The target is a type II toxin-antitoxin system RelE/ParE family toxin from Phyllobacteriaceae.

Target sequence: MKTSLSPAALADLAEILKLLATESPSAARGFRERFRNVRTLLANYPAVGRQTDDPSLRCVNPGRYPYLVFFEVVGTQVVIMRIMHGARDPRSMPATPS

Starting minibinder sequence: MKKSKEYFIYYFYKFAEVFKTLLSIFLEIARRKNSGSFSDLESDIELFREIFDDYKDNNDYYFDDDEIIDFLIKFIKIFARR

Computed backbone of the complex, before any changes:
């Protein structure tokens, strides 16, 4: 299955990489690798992560970094819709209890 | 942006290769300065190239023109700051 990003998610990714590079170049490098791993994971296992309040929208954490990747399956592809910092309380974004 | 939306979406898909070429030009310029920060920029550009390769091969999902324009503006601003 192919994985793509919405324009909003592309902007989110660019901003996160810029922010992390300002704080720590090694953090930016680590996040790039983990994000590549998430893209591969979603391409192979689109049912991973947890469902949000929107039945079509799921999220997954790429690990080590406090970011959530929101995605949906559209036809034969996975579309990453947003990438958001988890410092915004996870309860305030997805209202679904886990 | 109403009647021009169809032209923009069409040209965005056609310009995916042009955009990758522009990223390659920015990468070459950064590499000529030969510093560690350019290595990080090179890695960022390569990740976006990988993403855009997947995007150009998929016509099943349409993005709103305003979202595409917003991404392009934000992306250019990031490179202008470096």
């Amino acid at each position: 299955m192919k994985t793509s990003l919405s324009p909003a998610a592309l902007a989110d990714l660019a901003e996160i990489l810029k922010l992390l590079a300002t704080e720590s170049p090694s953090a930016a490098r680590g996040f790039r690798e983990r994000f590549r791993n998430v893209r591969t994971l979603l391409a192979n296992y689109p049912a991973v992560g947890r469902q949000t309040d929107d039945p079509s929208l799921r999220c997954v954490n790429p690990g080590r970094y406090p970011y959530l990747v929101f995605f949906e399956v559209v036809g034969t592809q996975v579309v990453i819709m947003r990438i958001m910092h988890g410092a915004r309380d996870p309860r305030s974004m997805p209202a679904t209890p886990s | 942006m109403k009647k021009s939306k169809e032209y923009f979406i069409y040209y965005f898909y056609k310009f995916a290769e042009v955009f990758k070429t522009l990223l390659s030009i920015f990468l070459e310029i950064a590499r000529r300065k030969n510093s560690g920060s350019f290595s990080d920029l090179e890695s960022d550009i390569e990740l976006f190239r990988e993403i855009f390769d997947d995007y150009k091969d998929n016509n099943d999902y349409y993005f709103d023109d305003d979202e595409i324009i917003d991404f392009l503006i934000k992306f250019i601003k990031i490179f202008a700051r470096r």

All structures and outcomes here come from computer predictions assessed at the binding interface, not from measurements.

## Step 1: positions 61 and 71

We mutate the binder from Y to I at position 61, in a loop, and F to L at position 71, in helix 3. The variant ranks lower than its parent, the best design so far, which here is the starting sequence. Two aromatic rings give way to smaller aliphatic groups, but neither design docks reliably, so contacts cannot explain the result.

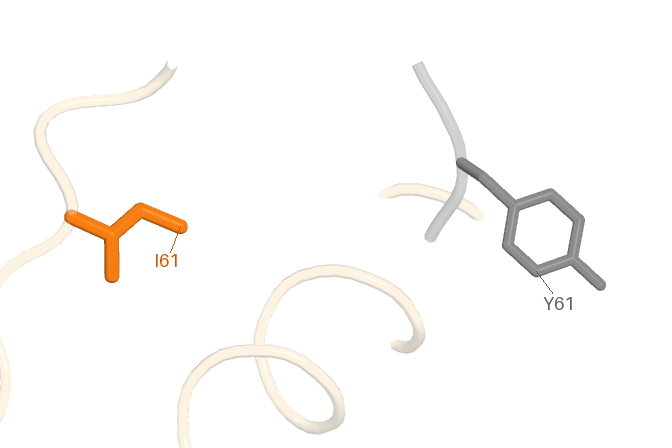
Y to I at position 61, with the old binder overlaid on the new pose, the old side chain gray and the new orange; target residues, blue in close-ups, are too distant to appear. Only one of the repeated predictions is pictured each time, with dashes for its possible hydrogen bonds; the discussion ignores those that don't recur across predictions.

## Step 2: positions 48 and 81

F to M at position 48, in helix 2, and R to V at position 81, in helix 3, reduce predicted binding. The binder loses a ring and a positive charge. Its placement stays uncertain, so neither loss can be tied to the interface.

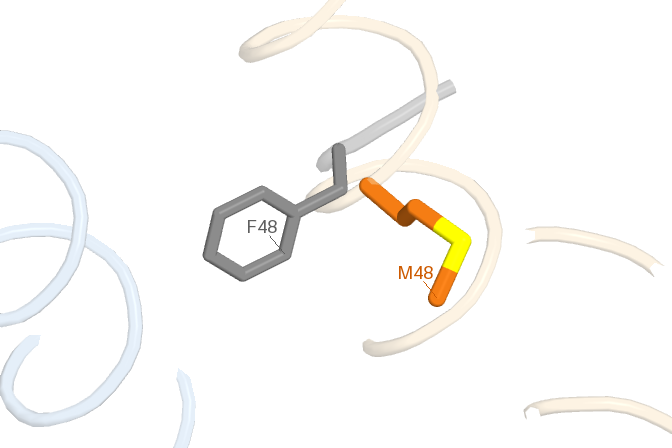
F to M at position 48, with the old binder overlaid on the new pose and no target residue nearby.

## Step 3: positions 50 and 54

With E to Y at position 50 and D to T at position 54, the design underperforms in silico. Helix 2 gives up two negative charges, but there is no dependable complex in which to identify their partners.

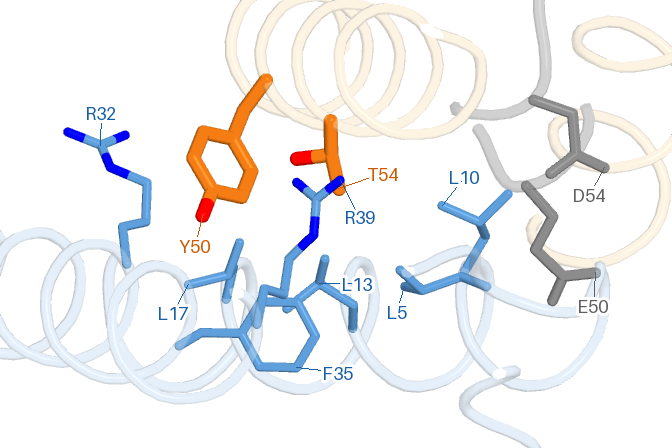
E to Y at position 50 and D to T at position 54, with the old binder overlaid on the new pose, near target L5, F35 and R39.

## Step 4: positions 43 and 60

S to T at position 43 and D to K at position 60 make a poorer predicted binder. One adds a methyl group in helix 2, and the other reverses a loop charge. The binding mode remains unresolved.

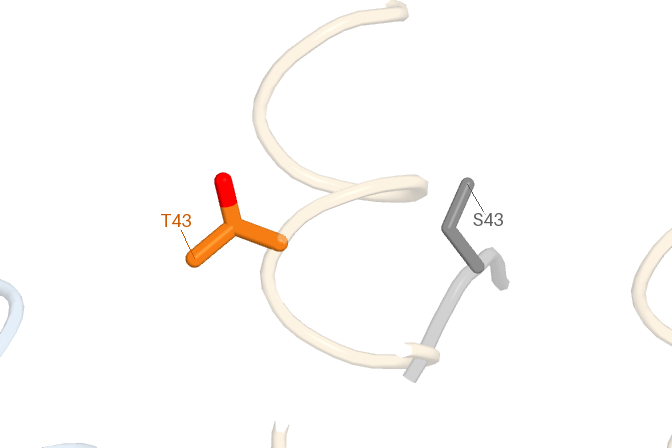
S to T at position 43, with the old binder overlaid on the new pose and no target residue in range.

## Step 5: positions 40 and 81

D to N at position 40 is paired with R to W at position 81, and the variant ranks lower. An acid in helix 2 becomes an amide and a base in helix 3 becomes a large aromatic, again without trustworthy contacts to interpret.

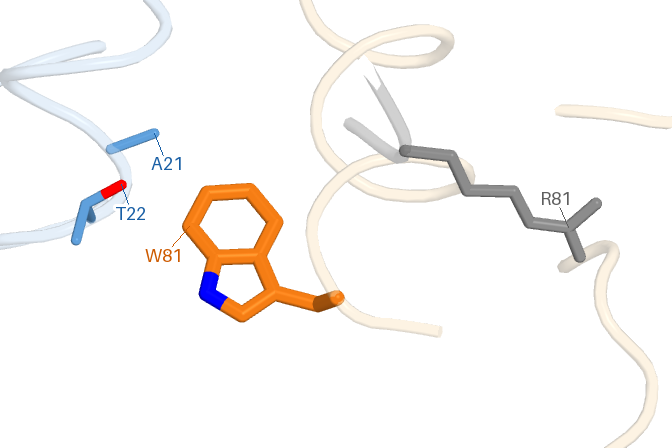
R to W at position 81, with the old binder overlaid on the new pose, near target A21 and T22.

## Step 6: positions 61 and 82

After Y to L at position 61 and R to D at position 82, the design is less likely to bind, by the model. Removing the loop's ring and reversing the last side chain's charge leaves the docking unsettled.

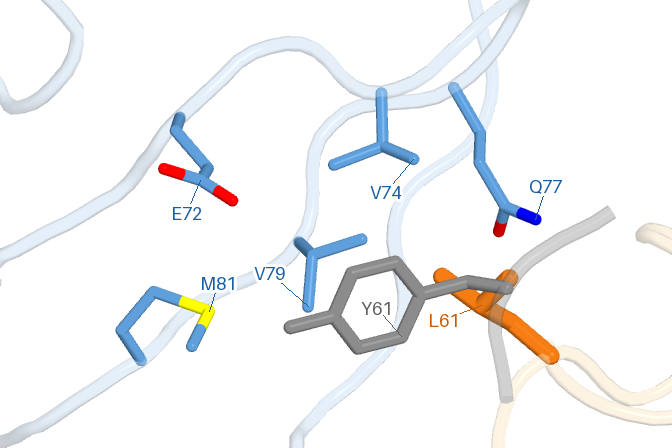
Y to L at position 61, with target E72, V74, V79 and M81.

## Step 7: positions 46 and 63

E to K at position 46, in helix 2, and F to R at position 63, in a loop, reduce predicted binding. Both make the binder more positive, though the pose is too uncertain to blame charge.

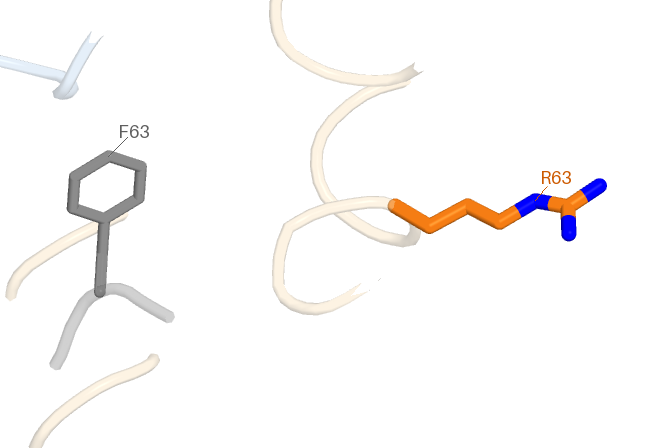
F to R at position 63, with the old binder overlaid on the new pose and no target residue close by.

## Step 8: positions 48 and 68

The combination of F to Y at position 48 and I to M at position 68 underperforms in silico. It adds a hydroxyl in helix 2 and a more flexible side chain in helix 3, with no reliable interface to show why this hurts. The starting sequence is still the parent.

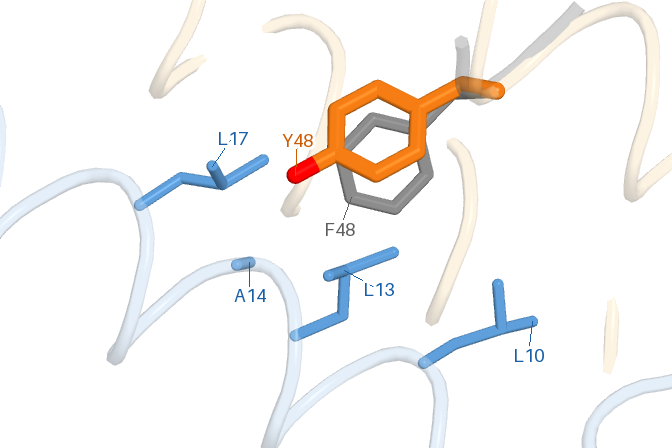
F to Y at position 48, with target L10, L13, A14 and L17.

## Step 9: positions 36 and 67

G to E at position 36 and E to S at position 67 improve predicted binding, and both are carried forward. The binder now takes a defined position on the target. Its S67, in helix 3, rests against target P7, while its E36, in a loop, has no consistent partner.

A small, neutral serine plausibly fits beside a proline ring more easily than a long, charged glutamate. However, replacing glycine also restricts the backbone, so either mutation could contribute.

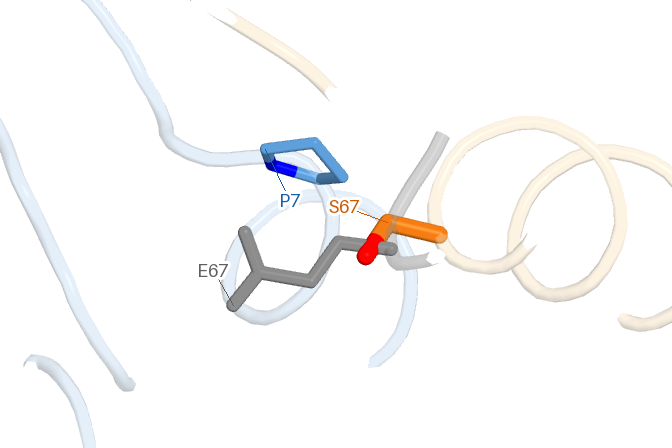
E to S at position 67, with target P7.

## Step 10: position 48

F to L at position 48, alone, ranks far lower. In the parent, F48 lies against target L10, L13, A14 and L17, a hydrophobic patch along one helix. With leucine, the defined pose disappears. Since leucine is also hydrophobic, this patch seems to need the size and flat face of the ring. The parent keeps F48.

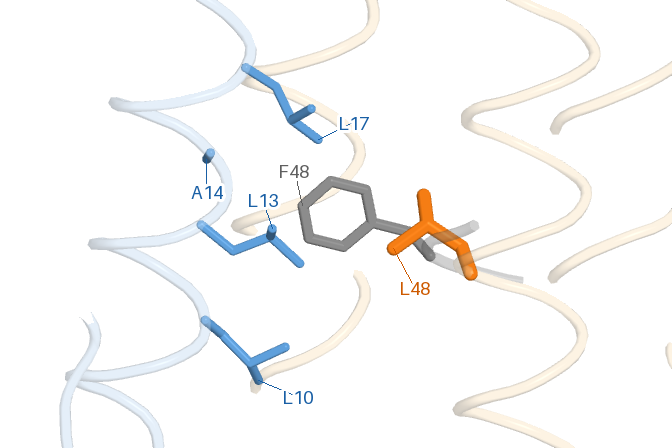
F to L at position 48, with target L10, L13, A14 and L17.

## Step 11: position 47

L to M at position 47 gives a poorer predicted binder and is set aside. The parent's L47, in helix 2, sits among target L13, R32, F35 and R36, where the arginine stems can offer nonpolar surface too. The variant no longer docks reliably. In this parent, branched leucine may hold the site more firmly than flexible methionine.

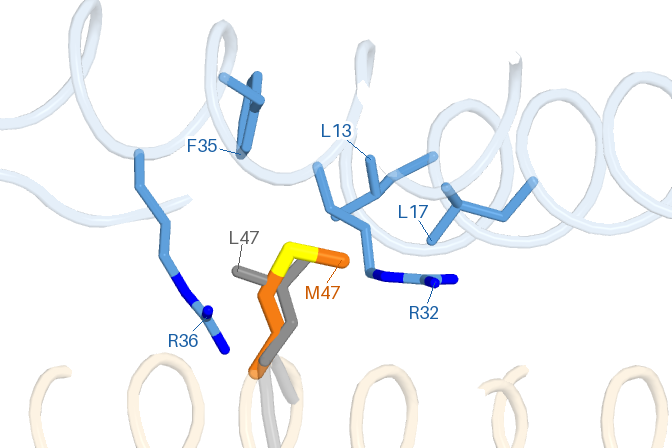
L to M at position 47, with target L13, R32, F35 and R36.

## Step 12: positions 51 and 57

With I to L at position 51 and D to F at position 57, predicted binding is sharply reduced, and the parent stands. Binder I51, in helix 2, contacts target L5 and R39, whereas binder D57, in a loop, makes no lasting contact. The variant loses its defined placement. Altered branching at the interface or a new hydrophobic group on the loop could be responsible.

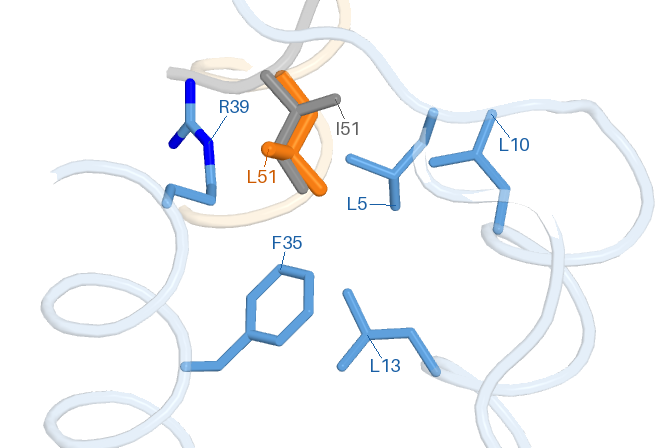
I to L at position 51, with target L5, L10, F35 and R39.

## Step 13: position 63

F to W at position 63 greatly outperforms the parent in silico and is kept. The binder's F63 lies against target S6 and P7. W63 retains both, reaches target L10 and hydrogen bonds to the backbone of target L5. Tryptophan offers a larger ring system and an NH donor that phenylalanine lacks, which probably suits a site where available backbone borders nonpolar side chains.

Other contacts shift too. Binder Y62 gains a hydrogen bond to target E72 and a contact with target V79, while binder Y61 leaves target S6 and V79. Binder D44 now meets target R32. The gain belongs to one mutation, but may partly act through these adjustments.

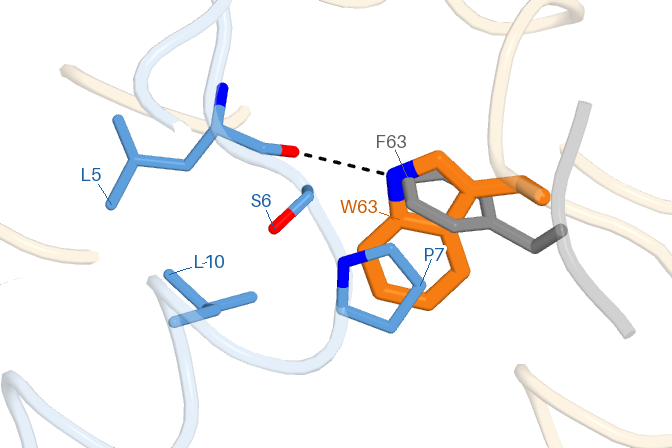
F to W at position 63, with target L5, S6, P7 and L10.

## Step 14: positions 50 and 78

E to V at position 50 and I to S at position 78 make the design much less likely to bind, by the model. The parent's E50 forms a salt bridge with target R36, and its I78, in helix 3, covers target A14, E15 and K18. Valine cannot pair with a charge, and serine offers little nonpolar surface. Either could explain why the variant has no dependable pose, and both are discarded.

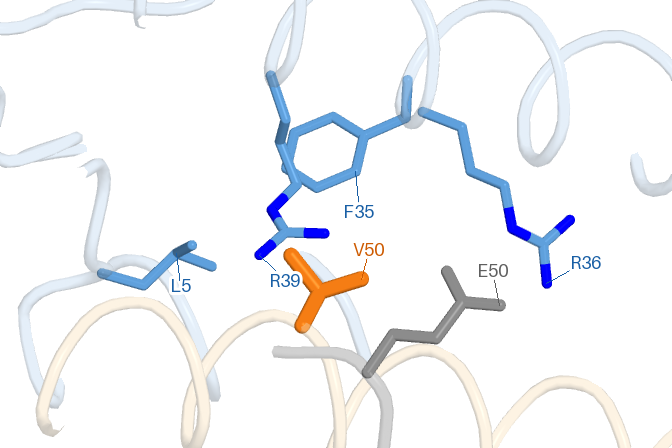
E to V at position 50, with the variant overlaid on the parent's pose, near target F35, R36 and R39.

## Step 15: positions 50 and 67

E to D at position 50 with S to Q at position 67 ranks far lower, so the parent stays. The local contacts survive: binder D50 still pairs with target R36, and binder Q67 still meets target P7. Elsewhere, binder D44 loses target L17 and R32, and binder Y62 loses its hydrogen bond to target E72. A shorter acid or a bulkier neighbour for the proline may shift the binder, preserving nearby contacts at the expense of distant ones.

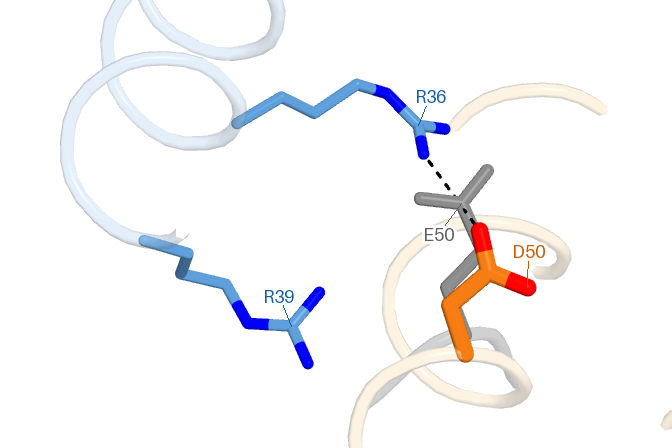
E to D at position 50, with target R36 and R39.

## Step 16: positions 47 and 78

L to M at position 47 and I to W at position 78 yield a better predicted binder, which becomes the parent. Binder M47 touches the same target residues as leucine: L13, R32, F35 and R36. Binder W78 keeps target A14 and K18, gives up E15 and adds a hydrogen bond to the A14 backbone. Binder D40 also gains a salt bridge to target R32, while binder Y55 and F75 lose target L5 and A14, respectively.

Methionine alone ranks lower in step 11, so it is tempting to credit tryptophan. But the parent has since acquired W63, which may change how methionine is tolerated, and this step isolates neither mutation.

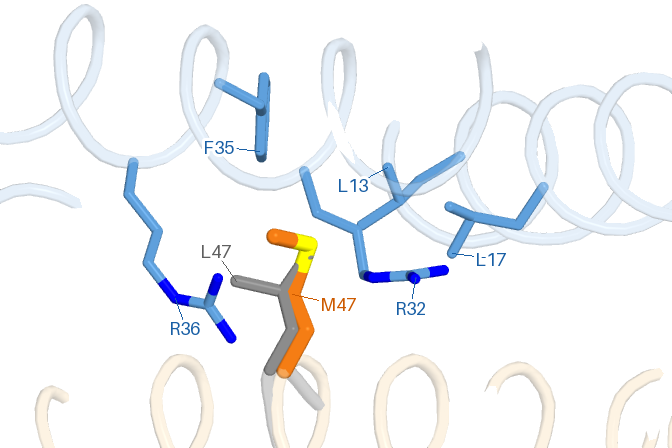
L to M at position 47, with target L13, L17, R32, F35 and R36.

## Step 17: positions 40 and 59

With D to T at position 40 and N to P at position 59, the design ranks higher, and both are retained. Binder D40 contacts target P25 and forms salt bridges with target R29 and R32, whereas T40 sits against target A21. In the loop, binder N59 grazes target S4 and Q77, but P59 has no regular partner, and binder Y61 also loses target Q77.

These contacts do not readily explain the gain. Threonine's methyl group may suit the alanine, or proline may stiffen the loop in a useful shape.

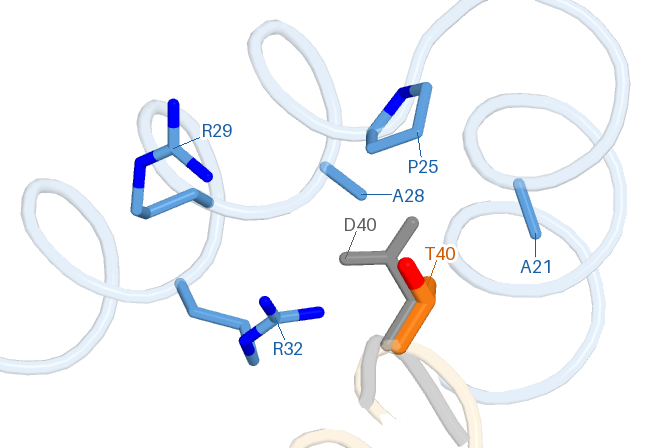
D to T at position 40, with target A21, P25, R29 and R32.

## Step 18: positions 43 and 48

S to G at position 43 and F to L at position 48 reduce predicted binding, and neither is kept. Binder S43 rests on target R32, while G43 only skims R32 and R36. Binder L48 brushes target L10 and L13 and no longer reaches A14 or L17. Binder T40 gains a backbone hydrogen bond to target R32 and binder M47 reaches target L17, evidently without compensating. The thinner packing agrees with step 10, though glycine may also weaken helix 2.

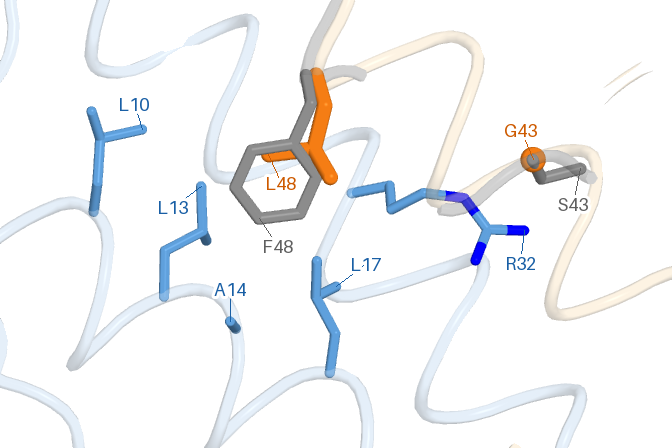
F to L at position 48 and S to G at position 43, with target L10, L13, A14, L17 and R32.

## The final design and the target's preferences

The best design comes from step 17. It ranks far higher than the start, has a confidently predicted interface and carries the new residues E36, T40, M47, P59, W63, S67 and W78.

Final sequence: MKKSKEYFIYYFYKFAEVFKTLLSIFLEIARRKNSESFSTLESDIEMFREIFDDYKDNPDYYWDDDSIIDFLIKFIKWFARR

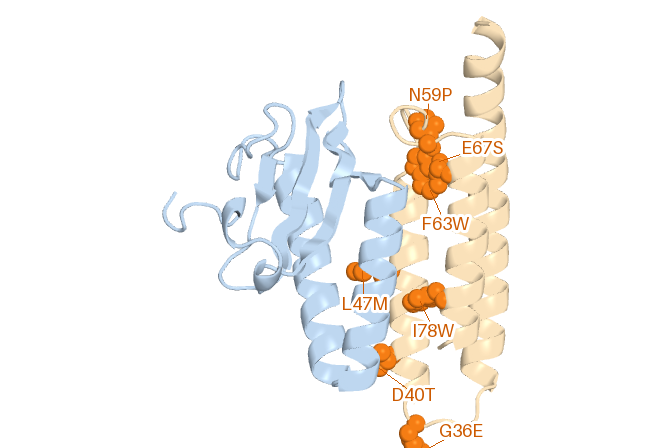
The final complex, with the target pale blue, the binder pale orange and side chains that differ from the start as orange spheres.

The predictions favor a hydrophobic centre on binder helix 2: phenylalanine at 48 against target L10, L13, A14 and L17, flanked by nonpolar residues at 47, 51 and 52. Around it they favor acids, with binder D44, E50 and D54 pairing with target R32, R36 and R39, respectively.

In the binder loop, the clearest preference is tryptophan at 63, which combines packing with a hydrogen bond to the target backbone. Binder Y55 and Y62 likewise offer both rings and hydrogen bonds. On helix 3, the favored design sets a small S67 beside target P7, F71 on target L10 and W78 over target A14 and K18, although none is tested alone.

The predictions argue most directly against shrinking binder F48 to leucine. Paired mutations also suggest caution about shortening or removing the acid at 50, changing the branching at 51, enlarging 67 or placing a small polar residue at 78.